Building a helical minibinder against an HD domain protein

A tryptophan, with its broad indole ring, is the most distinctive residue of the site studied here. It belongs to an HD domain-containing protein from Actinomycetes, and the binder was a helical minibinder of 91 residues. All structures and binding effects described here came from computation, not from measurement.

Target sequence: MTRDGTNPQTAPAGPTSTDTDAPSDTAWGALRELGFPESALALEAVRYVRSLEAPALFHHSMRTYLYGRHIGERQGLVPGRDYDDELFFLGSVLHDLGLTEEGDRDQRFDVDGADVAAEFLTRHGVAADRVEVVWDAIALHTSEGIASRKRPEIALVSAGTRLDIAGDAGQLPPGYADRVHAVLPRLHAAPVLRAAIVSQALAKPGKAPLYSLPGELTRQWTGAPAPTWEQVTQAPGWNDYEGYEG

Starting binder: MEDVEELFFEIFDAIQEIFKNFDLSEEQRKELAEMQKEVFKLYIAYEKLEYAAKYNDDEEAKRLKEEIEKFRKDFDFEGIIKRIKEIAKKN

Backbone model:
Amino acid sequence: MTRDGTNPQTAPAGPTSTDTDAPSDTAWGALRELGFPESALALEAVRYVRSLEAPALFHHSMRTYLYGRHIGERQGLVPGRDYDDELFFLGSVLHDLGLTEEGDRDQRFDVDGADVAAEFLTRHGVAADRVEVVWDAIALHTSEGIASRKRPEIALVSAGTRLDIAGDAGQLPPGYADRVHAVLPRLHAAPVLRAAIVSQALAKPGKAPLYSLPGELTRQWTGAPAPTWEQVTQAPGWNDYEGYEG
Amino acid sequence: MEDVEELFFEIFDAIQEIFKNFDLSEEQRKELAEMQKEVFKLYIAYEKLEYAAKYNDDEEAKRLKEEIEKFRKDFDFEGIIKRIKEIAKKN
């Protein structure tokens, strides 16, 4: 498979094979070598996310695409044939917009992020049905078992983000993670992600609903005990335990 | 000073320890939550500046220096550290 992973190709042919004059945008050259989509929309999404996110989150979002693409390849999925590579990239790069000042709204960060991403895509003229795919990819990315049952553009975003944070390097070819991290270093991604999530949720408890990732991280941060099933089910006053002896 | 990032994580850890170990009033809890949010916003700005400098993005570096200067006019690190110590001392 020799002509693959760099579709679509928007760059004109013609640069020399040995370019020793590195421009001030050398980081873009290194990113291009990793094989990201280069459509005008993809490049604008990258600029947008880079302007809003902490660098650790921006790198994590870019690695999500690369690792999700690898997972798709291991499953025998072919970009363009089996899934829309640009939609998958947009879902990946935009997926943590909820952890920005613009995305710090009233819902769990994955839903707030989906809303911010949908607004971005809509103002760039993306058709509503395609916006909905990206919204689903982002809103569901922390919902293991649900995202995995959806179309590849949704499932691979969830798989890629999970691999990058809680995965095993053995899931990747030998040396691949080292190559990726040379261009997109970790920058303490895990503690930064936790700090971003918890900082919003401590200020806005509604962003940390029970049984969500932000809810669990905030509970751990504050040392609060996990509520029992009995505590949760007794709070409404349905009296389900009246006469019940265990 | 060694590493600005290390300082920010030390402040985050200190706030976390207060949440975990002290019986906070609702007012204290809200204060610490807002404090953590503001410290994290400043952390992001510093990390972005370091990132822009590393990759020679002079336009972004200029923007971030101005943003940090505006933020620092209203931001009181010594006051934050003092307040963290006051809450810990009371509990």
């Amino acid at each position: 498979m020799t002509r693959d992973g760099t579709n679509p190709q928007t760059a004109p042919a013609g640069p020399t094979s040995t370019d020793t004059d590195a421009p001030s945008d050398t980081a873009w050259g290194a990113l291009r070598e990793l094989g990201f989509p280069e459509s005008a929309l993809a490049l604008e999404a990258v600029r947008y996310v880079r302007s809003l996110e902490a660098p650790a989150l921006f790198h994590h979002s870019m690695r999500t695409y690369l690792y999700g693409r690898h997972i798709g390849e291991r499953q025998g999925l072919v970009p363009g044939r089996d899934y829309d590579d640009e939609l998958f990239f947009l879902g990946s790069v935009l997926h943590d917009l909820g952890l920005t000042e613009e995305g710090d709204r009233d819902q769990r960060f994955d839903v707030d992020g989906a809303d911010v991403a949908a607004e971005f895509l809509t103002r760039h003229g993306v058709a509503a049905d395609r916006v909905e795919v990206v919204w689903d990819a982002i809103a569901l990315h922390t919902s293991e078992g649900i995202a995995s049952r959806k179309r590849p553009e949704i499932a691979l975003v969830s798989a890629g983000t999970r691999l990058d944070i809680a995965g095993d390097a053995g899931q990747l070819p030998p040396g691949y993670a080292d190559r990726v991290h040379a261009v997109l270093p970790r920058l303490h991604a895990a503690p930064v992600l936790r700090a971003a999530i918890v900082s919003q949720a401590l200020a806005k408890p509604g962003k940390a609903p029970l049984y969500s990732l932000p809810g669990e991280l905030t509970r751990q941060w504050t040392g609060a005990p996990a509520p029992t099933w009995e505590q949760v089910t007794q709070a409404p006053g349905w009296n389900d335990y009246e006469g019940y002896e265990g | 000073m060694e590493d600005v990032e290390e300082l920010f994580f030390e402040i985050f850890d200190a706030i976390q320890e207060i949440f975990k170990n002290f019986d906070l009033s609702e007012e204290q809890r809200k204060e610490l939550a807002e404090m953590q949010k503001e410290v994290f916003k400043l952390y992001i700005a510093y990390e972005k500046l370091e990132y822009a400098a590393k990759y020679n993005d002079d336009e972004e570096a200029k923007r971030l220096k101005e943003e940090i200067e505006k933020f620092r006019k209203d931001f009181d690190f010594e006051g934050i550290i003092k307040r963290i110590k006051e809450i810990a001392k009371k509990n």

In the starting model, the binder's first helix lay against that tryptophan, Trp221, while its second ran past the target's Ser199, Ala195 and Pro55. Each design was made from the best one so far, called the reference, and compared with it.

With leucine in place of the binder's Tyr55, the interface was predicted to bind no differently. The tyrosine, on the second helix, had rested against the target's Ala27, whereas leucine only grazed Ala27 and Arg50. The ring's contact apparently contributed little, and the reference stood.

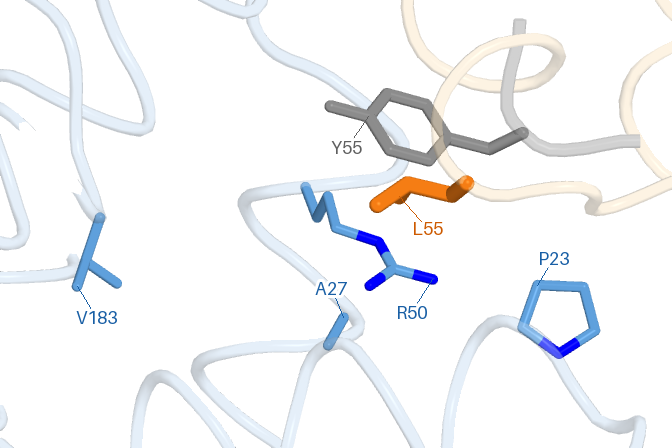
Leucine (orange) in place of Tyr55 (gray), with the target's Pro23, Ala27 and Arg50 in blue. Only one of the repeated predictions is pictured each time, with dashes for its possible hydrogen bonds; the text follows the consensus of the predictions, so the two can differ.

Compared with the reference, the binder carrying tryptophan in place of Phe40 showed no change in predicted affinity. Phenylalanine, midway along the second helix, already covered the target's Ala195, Ala196 and Ser199. Tryptophan also reached Val192, but the extra coverage brought no evident benefit and was not kept.

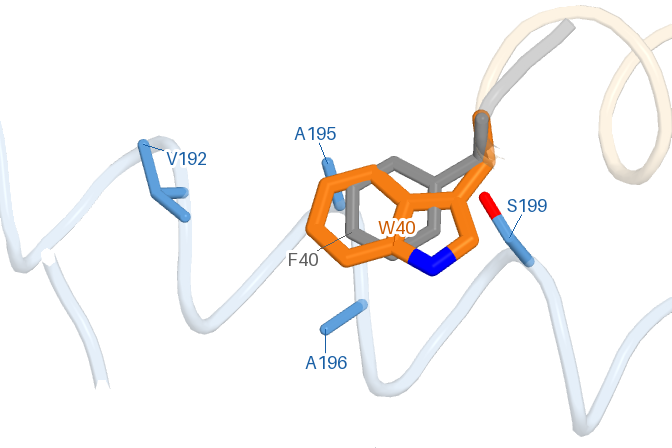
Tryptophan in place of Phe40, beside the target's Val192, Ala195, Ala196 and Ser199.

Asparagine in place of Gln36, on the same helix, gave a gain in computed binding. Glutamine had hydrogen-bonded to the target's Ser199 and Trp221, and the shorter amide kept only the bond to Ser199. The binder shifted, bringing its Phe8, Phe9 and Phe12 onto the target's Ala195, although its Lys20 and Tyr43 lost contacts. Shortening the side chain may have let the first helix settle closer. This design became the reference.

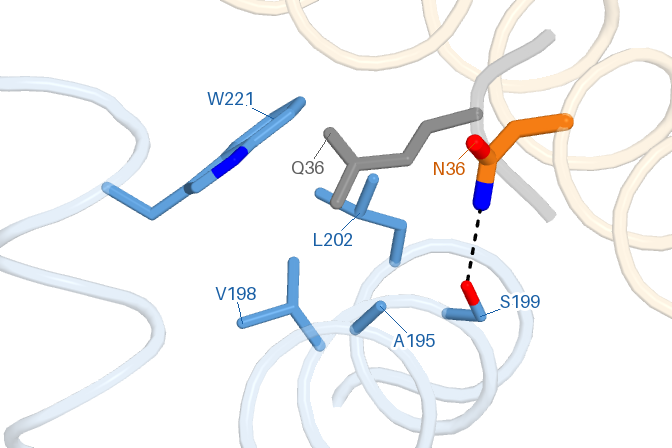
Asparagine in place of Gln36, near the target's Ala195, Ser199, Leu202 and Trp221.

The variant with arginine in place of Gln16 was predicted to bind worse. From the first helix, both side chains touched the target's Trp221 and hydrogen-bonded to its backbone, but arginine brought a positive charge near the target's Arg194. The binder moved, its Phe8 leaving Ala195 and its Phe9 leaving Pro191. Charge repulsion was a plausible cause, and glutamine stayed.

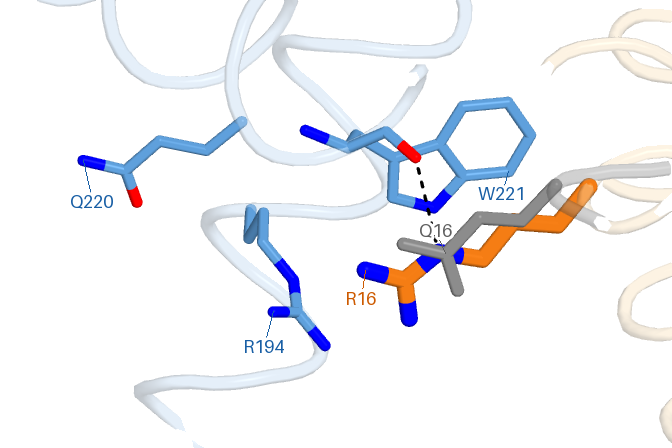
Arginine in place of Gln16, with the target's Arg194, Gln220 and Trp221.

Against the reference, valine in place of Ile44 left the expected affinity about unchanged. Either branched side chain could reach the target's Ala54 from the second helix, and small gains and losses elsewhere seemed to cancel. Isoleucine was retained.

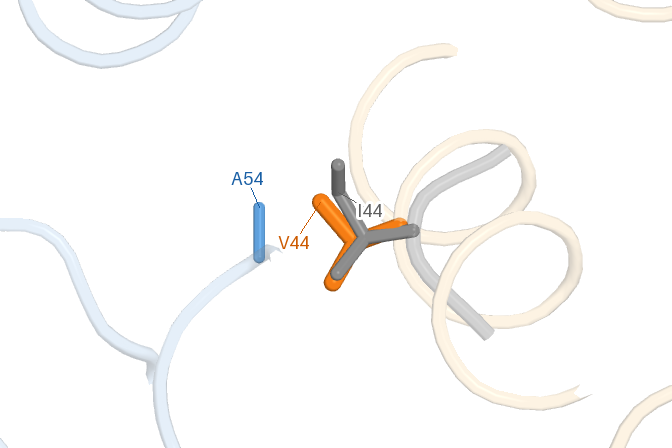
Valine in place of Ile44, next to the target's Ala54.

For leucine in place of Tyr43, the computed result was a loss of binding. In the reference this second-helix tyrosine only brushed the target's Val192, and leucine made no lasting contact, so the contacts hardly explained the loss. The ring might have supported neighbouring binder side chains. The mutation was dropped.

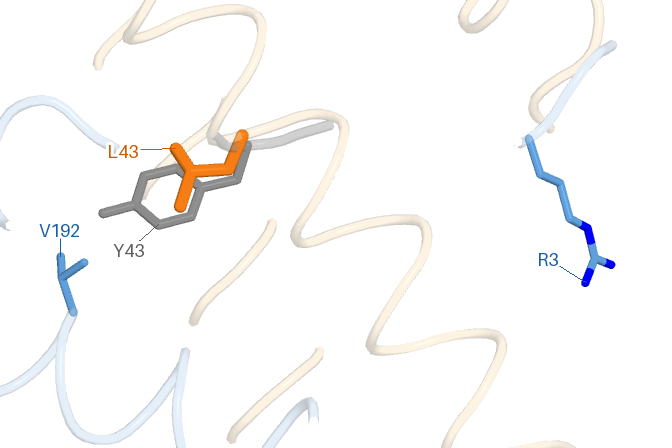
Leucine in place of Tyr43, near the target's Arg3 and Val192.

With tryptophan in place of Phe9, the interface was predicted to bind better. This first-helix position faced the target's Pro191, Val192 and Ala195 both before and after. The larger ring probably covered that nonpolar patch more fully, enough to outweigh a lost hydrogen bond between the binder's Glu5 and the target's His188. The design became the reference.

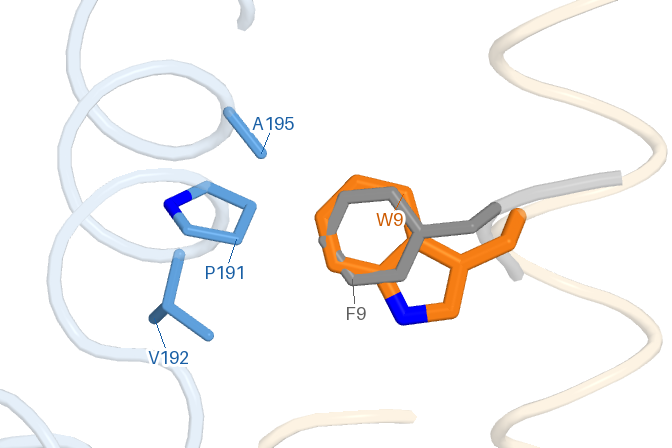
Tryptophan in place of Phe9, against the target's Pro191, Val192 and Ala195.

Relative to this reference, the binder carrying arginine in place of Gln16 showed a loss of predicted affinity. Arginine preserved the hydrogen bond to the target's Trp221 backbone but again approached Arg194. The binder's Trp9 came away from Pro191 and Val192, and its Phe8 from Ala195, suggesting that the disturbance spread along the helix. The reference was unchanged.

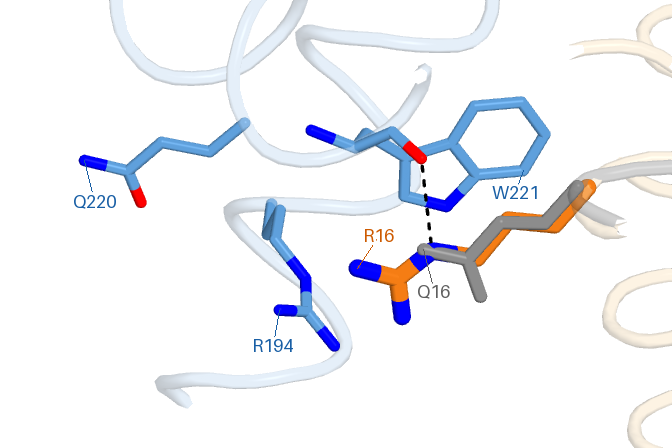
Arginine in place of Gln16, beside the target's Arg194, Gln220 and Trp221.

Threonine in place of Ala14 produced parity with the reference in modelled binding. Neither residue at this first-helix position made steady contact with the target, so the added hydroxyl had no partner there. Alanine remained.

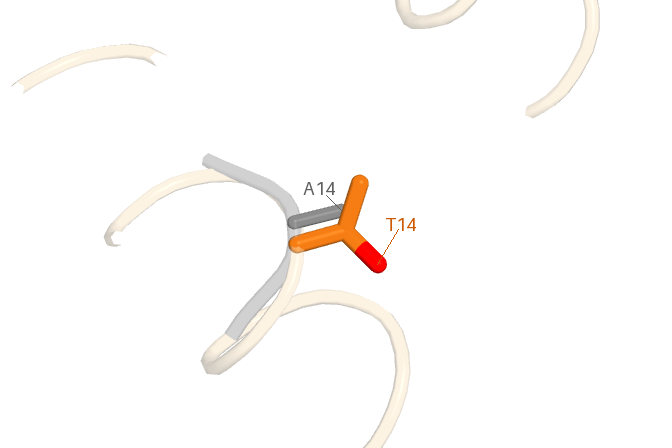
Threonine in place of Ala14, with no target residue close enough to draw.

The variant with asparagine in place of Glu34 was predicted to bind about as well as the reference. Both side chains, on the second helix, only skimmed the target's Ala203. The negative charge seemed to matter little at this margin, and the mutation was not adopted.

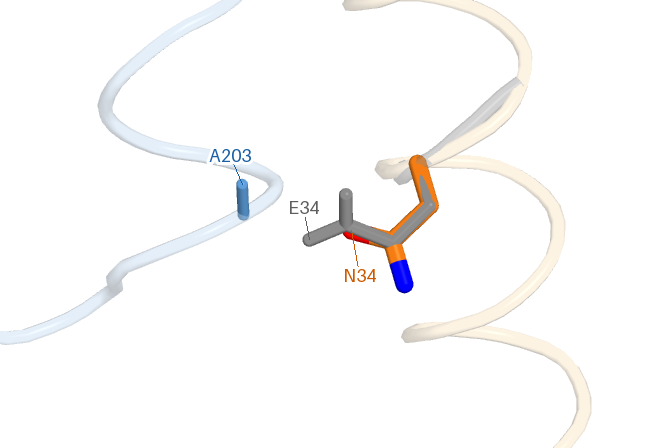
Asparagine in place of Glu34, near the target's Ala203.

The next design combined tryptophan in place of Ile15, asparagine in place of Lys37, glutamate in place of Tyr51 and serine in place of Glu60, and its predicted affinity fell below the reference's. On the first helix, Trp15 made only glancing contact with the target's Trp221, which isoleucine had pressed against. On the second, Asn37 gave up the salt bridge to the target's Asp104, while Glu51 held on to Pro55 and His59 but lost the tyrosine's contacts with Arg50 and Phe58. Ser60, on the third, lost a faint contact with the target's Ser51. Thinner packing may have been responsible, but no single mutation could be blamed, and none was kept.

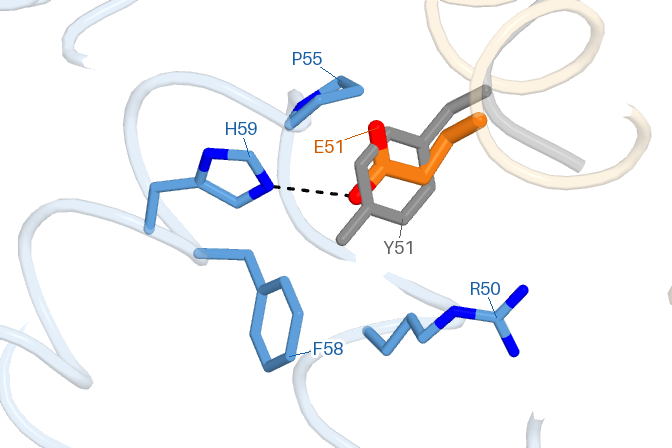
Glutamate in place of Tyr51, with the target's Arg50, Pro55, Phe58 and His59.

Another design joined glutamine in place of Lys30, glycine in place of Ala33, leucine in place of Lys37 and leucine in place of Tyr55, and the result was a gain in computed binding. All lay on the second helix. Gln30 hydrogen-bonded to the backbone of the target's Ala203, where lysine had made no lasting contact, while Gly33 loosened the contact with Leu202 and Ala203. Leu37 lay against the target's Ser199 and Ala203, giving up the salt bridge to Asp104 but also removing a like charge near Lys204. Leu55 once more only grazed the target. Uncharged side chains may suit the surface around Ala203, though the credit belonged to the group, which was carried forward whole as the new reference.

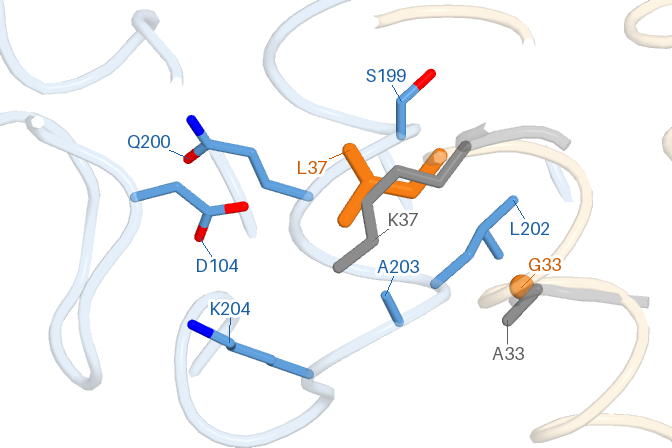
Leucine in place of Lys37 and glycine in place of Ala33, near the target's Asp104, Ser199, Leu202, Ala203 and Lys204.

On this background, arginine in place of Gln16 was predicted to bind worse. It still bonded to the target's Trp221 backbone and still sat near Arg194, and the binder's Phe8 and Trp9 again lost nonpolar contacts. The recurring pattern supported a conflict of charge or size, so glutamine was kept.

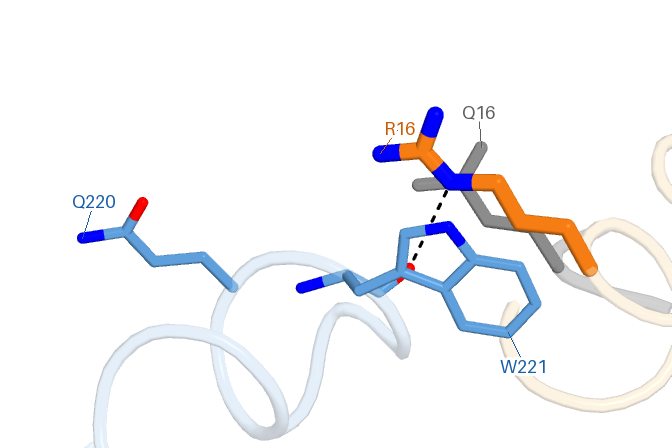
Arginine in place of Gln16, next to the target's Gln220 and Trp221.

In comparison with the reference, tryptophan in place of Phe40 brought no change in expected affinity. It covered the target's Ala195, Ala196 and Ser199 as phenylalanine had, while the binder's Trp9 slipped off Pro191. Phenylalanine appeared to be large enough, and it stayed.

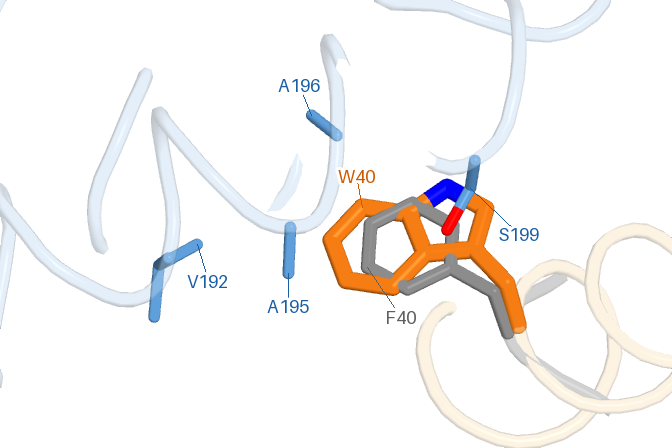
Tryptophan in place of Phe40, with the target's Val192, Ala195, Ala196 and Ser199.

With glutamine in place of Phe19, methionine in place of Phe40, leucine in place of Lys48 and glutamine in place of Glu50, the computed result was a large loss of binding. The binder adopted a different pose. On the first helix, Gln19 hydrogen-bonded to the target's Trp221 backbone and touched Thr222, but lacked the ring's contact with Leu202. On the second, Met40 left the alanine patch for Trp221, and Leu48, unable to replace lysine's hydrogen bonds to the backbone of the target's Ser51 and Leu52, ended up at Leu187. Position 50 had no steady contact either way. Removing several anchors together probably unseated the binder, though their shares could not be separated. The design was set aside.

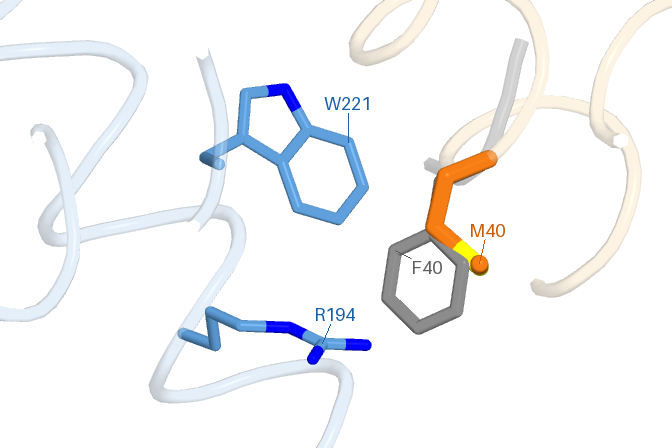
Methionine in place of Phe40, with the old binder laid onto the new pose, near the target's Arg194 and Trp221.

The best design overall therefore carried Trp9, Gln30, Gly33, Asn36, Leu37 and Leu55. It was predicted to bind far better than the starting binder, with a confidently modelled interface.

Final binder: MEDVEELFWEIFDAIQEIFKNFDLSEEQRQELGEMNLEVFKLYIAYEKLEYAAKLNDDEEAKRLKEEIEKFRKDFDFEGIIKRIKEIAKKN

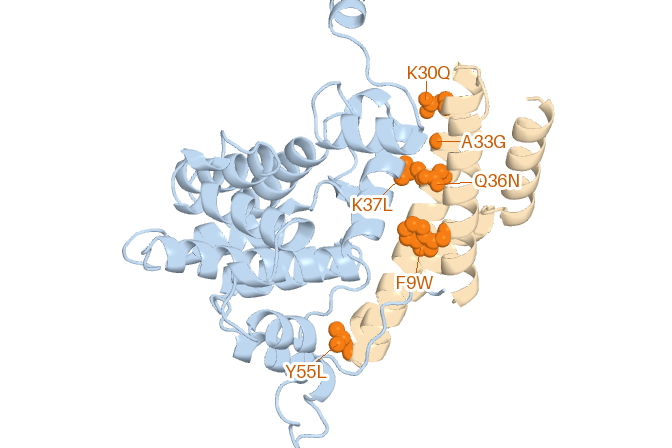
The final complex, with the target pale blue, the binder pale orange and the side chains that differ from the start as orange spheres.

For this target, the predictions favor aromatic side chains over the nonpolar stretch from Pro191 to Ala196: tryptophan at binder position 9, with phenylalanines at 8, 12 and 40. They favor a short amide at 36 for the target's Ser199, and glutamine at 16 for the backbone of Trp221, flanked by the binder's Ile15 and Phe19. Near the target's Ala203 they favor Gln30, Gly33 and Leu37, supported only as a set. The binder's Lys48 and Tyr51 held the other end of the site, around the target's Ser51 to His59, and were replaced only within groups predicted to bind worse. The changes to avoid are arginine at 16, close to the target's Arg194, leucine in place of Tyr43, and stripping several anchoring side chains at once. Extra bulk at 40, and the substitutions tried singly at 14, 34, 44 and 55, offered no predicted advantage.